Redesigning a nanobody against a bacterial phage protein

The target was a phage protein from a bacterial source, and the sequence used may be just one domain of it.

Target sequence: MRIWVKMFESNHMIKDLTIEDYSSDTRTHKVYNALEKACVEFDLQKPIWLESTIADFKRTGKTRFTRDCFIEDISFDYLEFHVIEEDY

Its site spanned helices and neighbouring loops, mixing hydrophobic side chains with polar and charged ones. The binder was a nanobody of 120 residues. Both chains are numbered sequentially, without an antibody numbering scheme.

Starting nanobody: QVQLQESGGGLVQPGGSLRLSCAASGSISDDDSWGWYRQTPGNQRELVATIFSDGSTYYADSLKGRFTISRENAENTVYLQMNSLKPEDTAIYYCKYFDPFSRTDDDDYWGQGTQVTVSS

A model of the two together, with the target as the first chain:
């Protein structure tokens, strides 16, 4: 599984990270681990999965964590979380 | 393949407290998540709270910190602690068991609901 995490500010990508996980772990565990790794790299608290955030991710494999998803005040507009290669 | 049984509902005065329980049986995975929803007559079910498999939680903004979701993994049970209850909290409360990252909704399971009534 390959996940591309991007940070956007004023319509510009200011940071990104690609997480690769080819272990025998579950899809759900890989998703949580990838988000945690990206948050550590970007020095962020983990965002909250809103119902709309979950729905978008289920439909497209891509979602956006906007300001409403973060407990702390953030300086950027959103974090994009995109599965670009599934496990099959 | 998953069965859910809610309990702990009932009649309570305004300002009171209740603790709802939802016990699951069947093919339970520790990767799955739990939710509480509520419904009043003529309205759609609304999200109350979610607890994810990593232990993170989400609460609807309308609760103003009055409700707490928690789970007991050893008993496959999720709880909703409801404090400072108001008449507008009167509803049928439903437990949901689901995989938030599944590409389909076919694995969503719902309980039959438990009535909460807040009346003076």
């Amino acid at each position: 599984m390959r996940i591309w995490v991007k940070m956007f500010e004023s319509n510009h990508m200011i940071k990104d990270l690609t997480i690769e996980d080819y272990s025998s772990d579950t899809r759900t565990h890989k998703v949580y681990n990838a988000l945690e790794k990206a948050c550590v790299e970007f020095d962020l608290q983990k965002p909250i999965w809103l119902e709309s955030t979950i729905a978008d991710f289920k439909r497209t494999g891509k979602t956006r964590f906007t300001r409403d998803c973060f407990i702390e005040d953030i300086s950027f507009d959103y974090l994009e979380f995109h599965v670009i290669e599934e496990d099959y | 393949q998953v069965q859910l049984q809610e309990s702990g509902g009932g009649l309570v005065q305004p300002g009171g407290s209740l603790r709802l329980s939802c016990a699951a049986s069947g093919s339970i995975s520790d990767d799955d998540s739990w939710g509480w929803y509520r419904q009043t007559p003529g309205n759609q079910r609304e999200l109350v709270a979610t607890i994810f498999s990593d232990g993170s939680t989400y609460y609807a903004d309308s609760l103003k910190g009055r409700f707490t979701i928690s789970r007991e993994n050893a008993e496959n049970t999720v709880y909703l602690q409801m404090n400072s209850l108001k008449p507008e909290d009167t509803a049928i409360y439903y437990c949901k068991y689901f995989d938030p990252f599944s590409r389909t909704d076919d694995d969503d399971y719902w309980g039959q609901g438990t009535q909460v009534t807040v009346s003076s």

All structures and binding outcomes here were computed, and none was measured in an assay. Each variant was compared with the working design, meaning the best so far, which at first was the starting nanobody. Replacements always refer to the binder.

1. The first variant combined I28V in CDR1, F52Y and S53L in CDR2, and D99N in CDR3. It was predicted to impair binding and was set aside. Binder F52 had rested against target W49 and I54, while binder D99 had hydrogen-bonded to target T28 and made a backbone hydrogen bond with target K58. Binder S53 had only grazed target T28 and Y32, and binder I28 had no lasting contact. The variant could not be placed reliably on the target, and this result alone could not single out a responsible replacement.

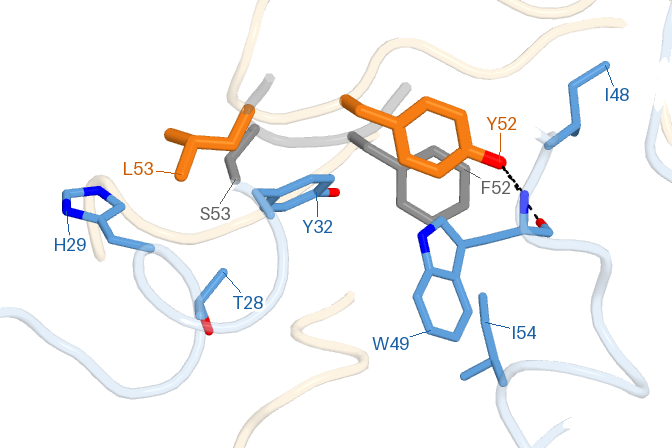
Replacements F52Y and S53L near target T28, Y32, W49 and I54, with old side chains in gray, new ones in orange and target residues in blue. Dashes in these pictures mark polar contacts in a single prediction; the description keeps to bonds found in a majority of the models.

2. With S102W in CDR3, the nanobody was less likely to bind, by the model, and the working design stood. The serine had just brushed target K58, and the tryptophan variant had no dependable pose. A large indole ring may not have fitted where so small a side chain had been.

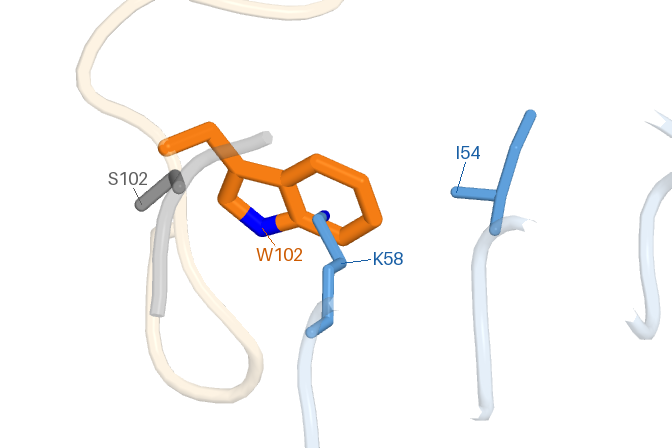
S102W overlaid on the working design's pose, beside target I54 and K58.

3. D31I in CDR1 was inferior by the score and was dropped. The aspartate had hydrogen-bonded to target T26 and lain against target T26 and T28. An isoleucine side chain cannot accept a hydrogen bond, which may explain why no convincing complex emerged.

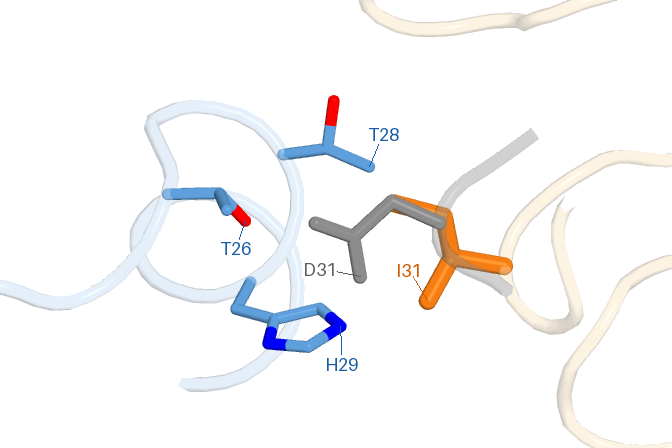
D31I with target T26, T28 and H29.

4. D32N in CDR1 was predicted to improve binding and entered the working design. Neither side chain touched the target consistently, so contacts did not explain the gain. Removing a negative charge from a run of aspartates might have eased repulsion within the loop.

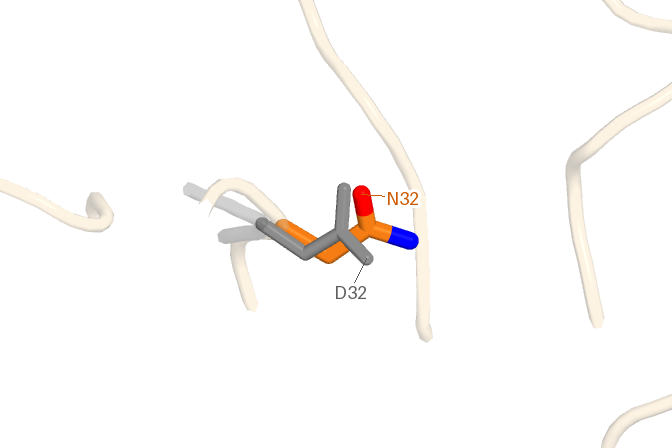
D32N, with no target residue close enough to be drawn.

5. I28T, also in CDR1, was superior by the score and was carried forward. Threonine is branched like isoleucine, but smaller and polar. Neither made steady contact with the target, so any benefit was presumably indirect.

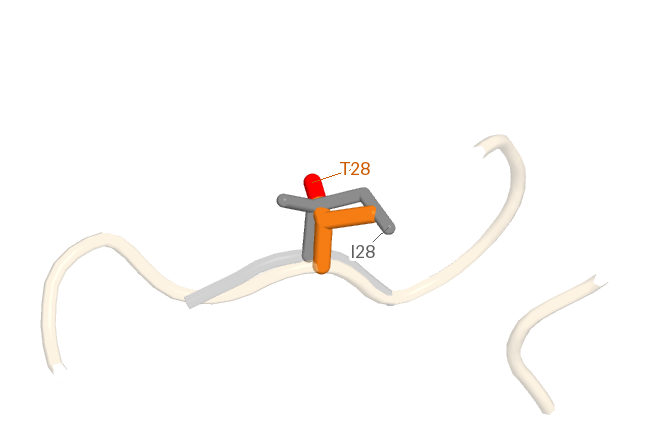
I28T, with no target residue within drawing range.

6. D31A in CDR1 was predicted to impair binding severely and was rejected. In the working design, the aspartate hydrogen-bonded to target H29 as well as T26. Alanine only touched target T28, and new packing between binder F52 and target Y32 did not make up the loss. Since both a small and a large nonpolar residue fared worse here, the position probably needed a hydrogen-bond acceptor.

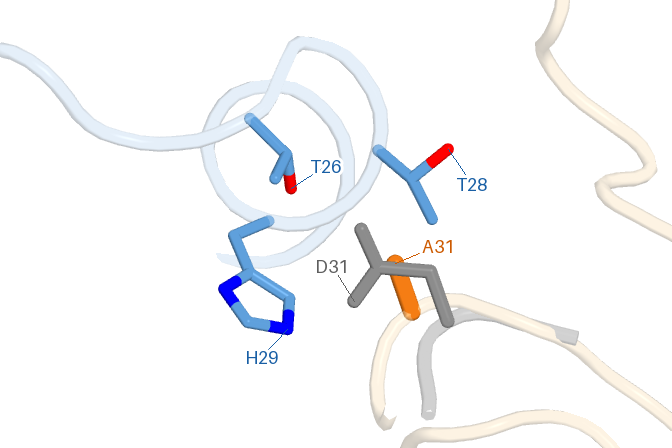
D31A beside target T26, T28 and H29.

7. D99N in CDR3, now on its own, made the nanobody far more likely to bind, by the model, and it was kept. Asparagine preserved the aspartate's hydrogen bond to target T28 and its backbone hydrogen bond with target K58, so the contacts offered no explanation. A neutral amide may have been easier to bury than a charged carboxylate. The same replacement had been part of the first variant, a reminder that a poor combination can contain a useful change.

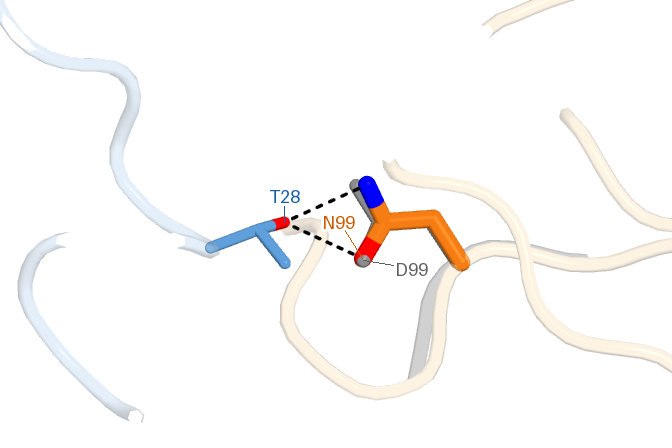
D99N next to target T28.

8. This variant joined D30S and S33A in CDR1 with F101N and D105Q in CDR3. It was superior by the score, and all four replacements entered the working design. Binder F101 had packed against target T28, V31, Y32, W49 and F57. Asparagine gave up W49 and F57, kept the rest along with a backbone hydrogen bond to target R27, and added hydrogen bonds to target T28 and Y32. Binder position 30 had no steady contact before or after, S33A lost a slight touch on target Y32, and D105Q lost a salt bridge to target K58. Elsewhere, binder F98 came to rest on target I54, and binder R103 gained hydrogen bonds to the backbone of target K58 and R59. CDR3 may have become better seated, but no single replacement could be credited.

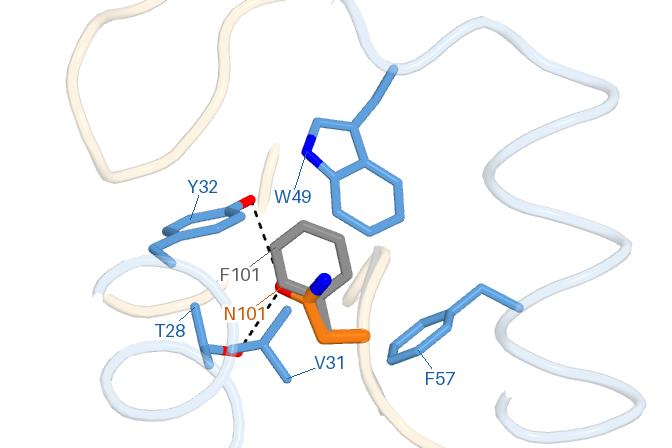
F101N among target T28, V31, Y32, W49 and F57.

9. Taken alone, F52Y in CDR2 was far inferior by the score and was discarded. Tyrosine still lay against target W49 and gained a hydrogen bond to its backbone, but it lost the phenylalanine's contact with target I54. CDR3 suffered too: binder F98 left target I54, binder N101 lost its hydrogen bond to target T28, and binder R103 lost its bond to the backbone of target K58. Accommodating the hydroxyl seemed to cost more than its new hydrogen bond returned.

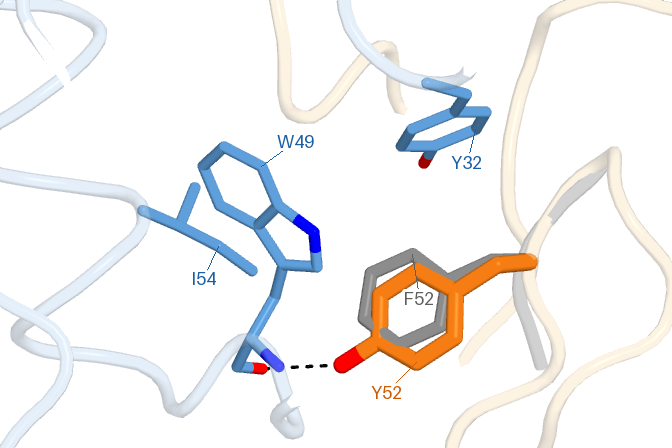
F52Y with target Y32, W49 and I54.

10. S102W in CDR3, repeated in the current working design, was predicted to impair binding greatly and was not adopted. The serine now lay at the very edge of contact with target R27 and K58, and tryptophan again left no trustworthy pose. The same direction in two backgrounds suggested that light contact did not mean spare room.

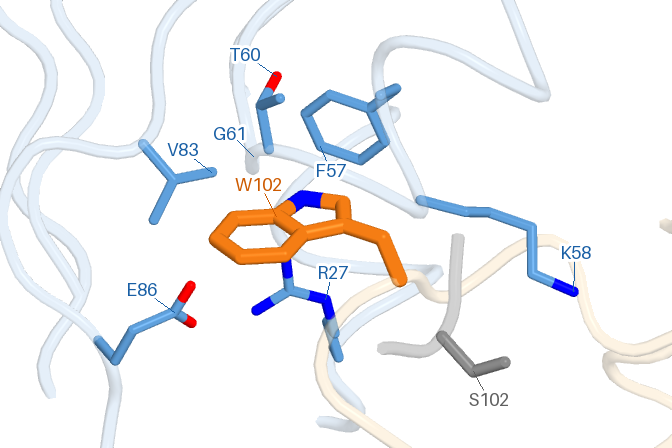
S102W superimposed on the working design's pose, near target R27, F57, K58 and E86.

11. With S53L alone in CDR2, the nanobody was much less likely to bind, by the model, so serine stayed. Leucine turned a glancing contact with target T28 and Y32 into real packing. Binder N101 also reached target F57, and binder R103 packed against target E86. However, N101 lost its hydrogen bond to target Y32, and R103 lost those to the backbone of target K58 and R59. The added bulk probably disturbed the polar contacts of CDR3.

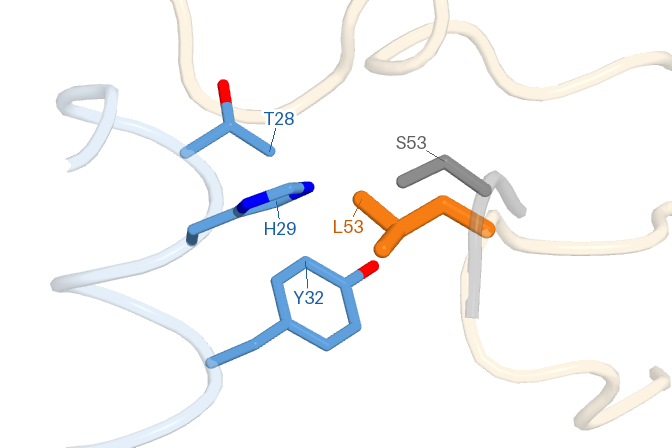
S53L beside target T28, H29 and Y32.

12. N99D, which restored the original CDR3 aspartate, was far inferior by the score and was turned down. The nanobody took a different pose, in which position 99 had no steady contact and its hydrogen bonds to target T28 and K58 were gone. Aspartate had made those bonds in the starting design, so its behaviour depended on the surrounding sequence. In both direct comparisons, though, the predictions strongly favored the neutral amide.

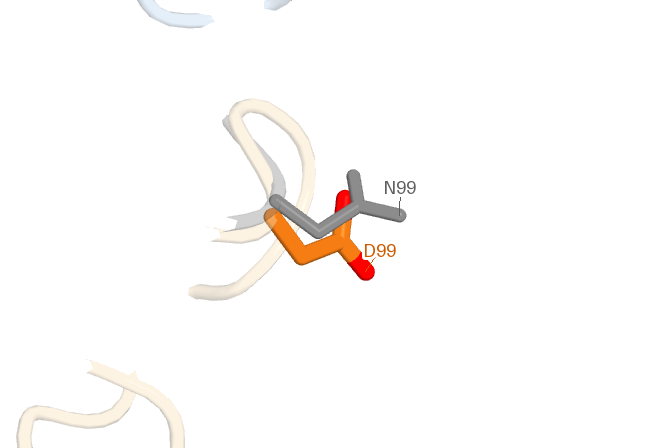
N99D, with the previous binder laid onto the new pose and no target residue near enough to be drawn.

13. P100W in CDR3 was predicted to impair binding sharply, and proline was retained. The proline had sat against target I54, whereas the variant gave no reliable complex. Tryptophan adds bulk and removes proline's restraint on the backbone, and either effect could have unsettled the loop.

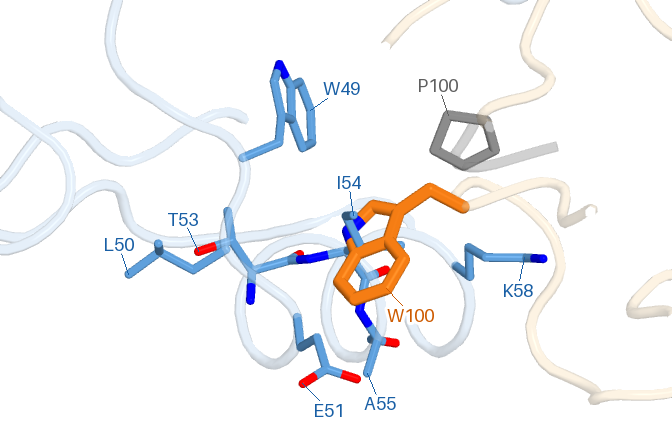
P100W placed on the working design's pose, near target W49, E51, I54 and K58.

14. R103T in CDR3 left the nanobody far less likely to bind, by the model, and was not kept. The arginine had lain along target R27, T60 and G61, hydrogen-bonded to the backbone of target K58 and R59, and formed a salt bridge with target E86. The threonine variant could not be positioned with confidence. Those interactions apparently outweighed the arginine's closeness to the like charge of target R27, and a short neutral side chain was unlikely to reproduce them.

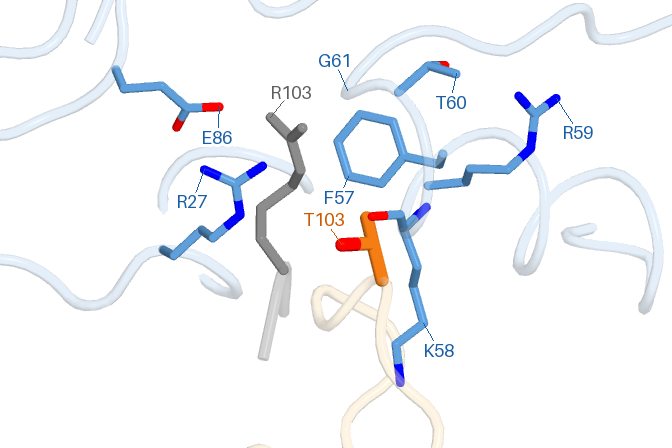
R103T overlaid on the working design's pose, with target R27, K58, R59, T60, G61 and E86.

15. N101D in CDR3 was markedly inferior by the score, leaving the working design unchanged. The asparagine had hydrogen-bonded to target T28 and Y32 while packing against them and target V31. Aspartate has nearly the same shape, yet it yielded no credible pose. Because phenylalanine had been tolerated here, the likely problem was a charge in partly hydrophobic surroundings.

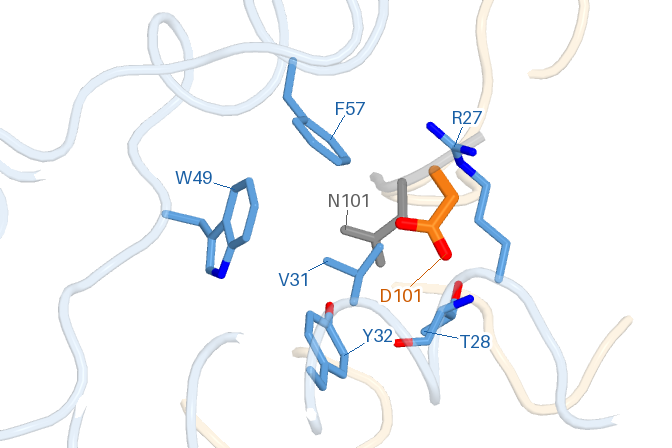
N101D laid onto the working design's pose, among target R27, T28, V31, Y32, W49 and F57.

16. N101G in CDR3 was predicted to impair binding heavily and was also left behind. Glycine removed the side chain that had met target T28, V31 and Y32, and no pose could be trusted. It probably left a gap and made the loop more flexible. Across the residues seen here, the position seemed to need an uncharged side chain large enough to fill the space.

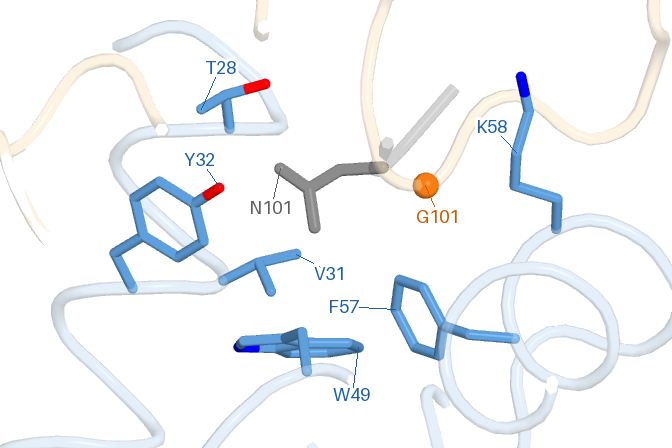
N101G shown on the working design's pose, near target T28, V31, Y32 and F57.

The best design overall was the eighth variant, carrying I28T, D30S, D32N, S33A, D99N, F101N and D105Q. It was predicted to bind far better than the starting nanobody, and its interface was modelled with confidence.

Final nanobody: QVQLQESGGGLVQPGGSLRLSCAASGSTSSDNAWGWYRQTPGNQRELVATIFSDGSTYYADSLKGRFTISRENAENTVYLQMNSLKPEDTAIYYCKYFNPNSRTQDDDYWGQGTQVTVSS

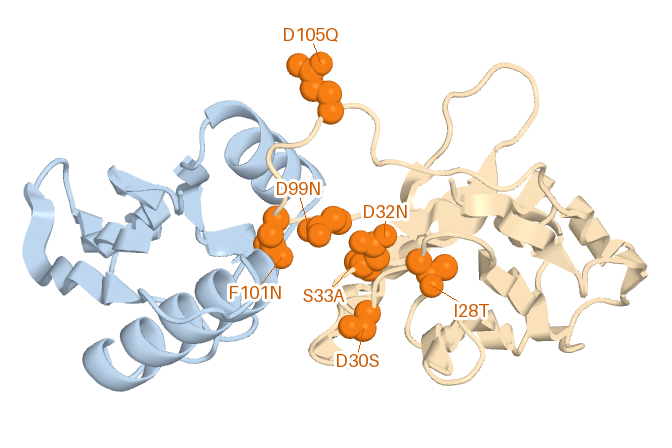
The whole final complex, with the target in pale blue, the binder in pale orange and side chains that differ from the start as orange spheres.

For this target, the predictions favored a closely fitted CDR3. Binder position 99 suited a neutral amide facing target T28, and position 100 a compact proline against target I54. Position 101 called for an uncharged side chain against target T28, V31 and Y32, with asparagine adding hydrogen bonds. Position 103 suited a long, positive arginine reaching target E86 and the backbone of target K58 and R59. Outside CDR3, the model preferred a hydrogen-bond acceptor at binder position 31 for target T26 and H29, and phenylalanine at 52 for target W49 and I54.

Other contacts supported the final model but were never tested by replacement. Binder Y37 and L47 in the framework met target E51, binder Y58 packed against target I48 and L50, and binder F98 against target I54. Binder D54 formed a salt bridge with target K46, as binder D107 and D108 did with target K58.

The predictions argued against bulky side chains at binder positions 53, 100 and 102, negative charge at 99 or 101, glycine at 101, a nonpolar residue at 31, a hydroxyl on the ring at 52, and a short neutral residue at 103. They favored keeping the existing polar network intact over adding a new contact at its expense.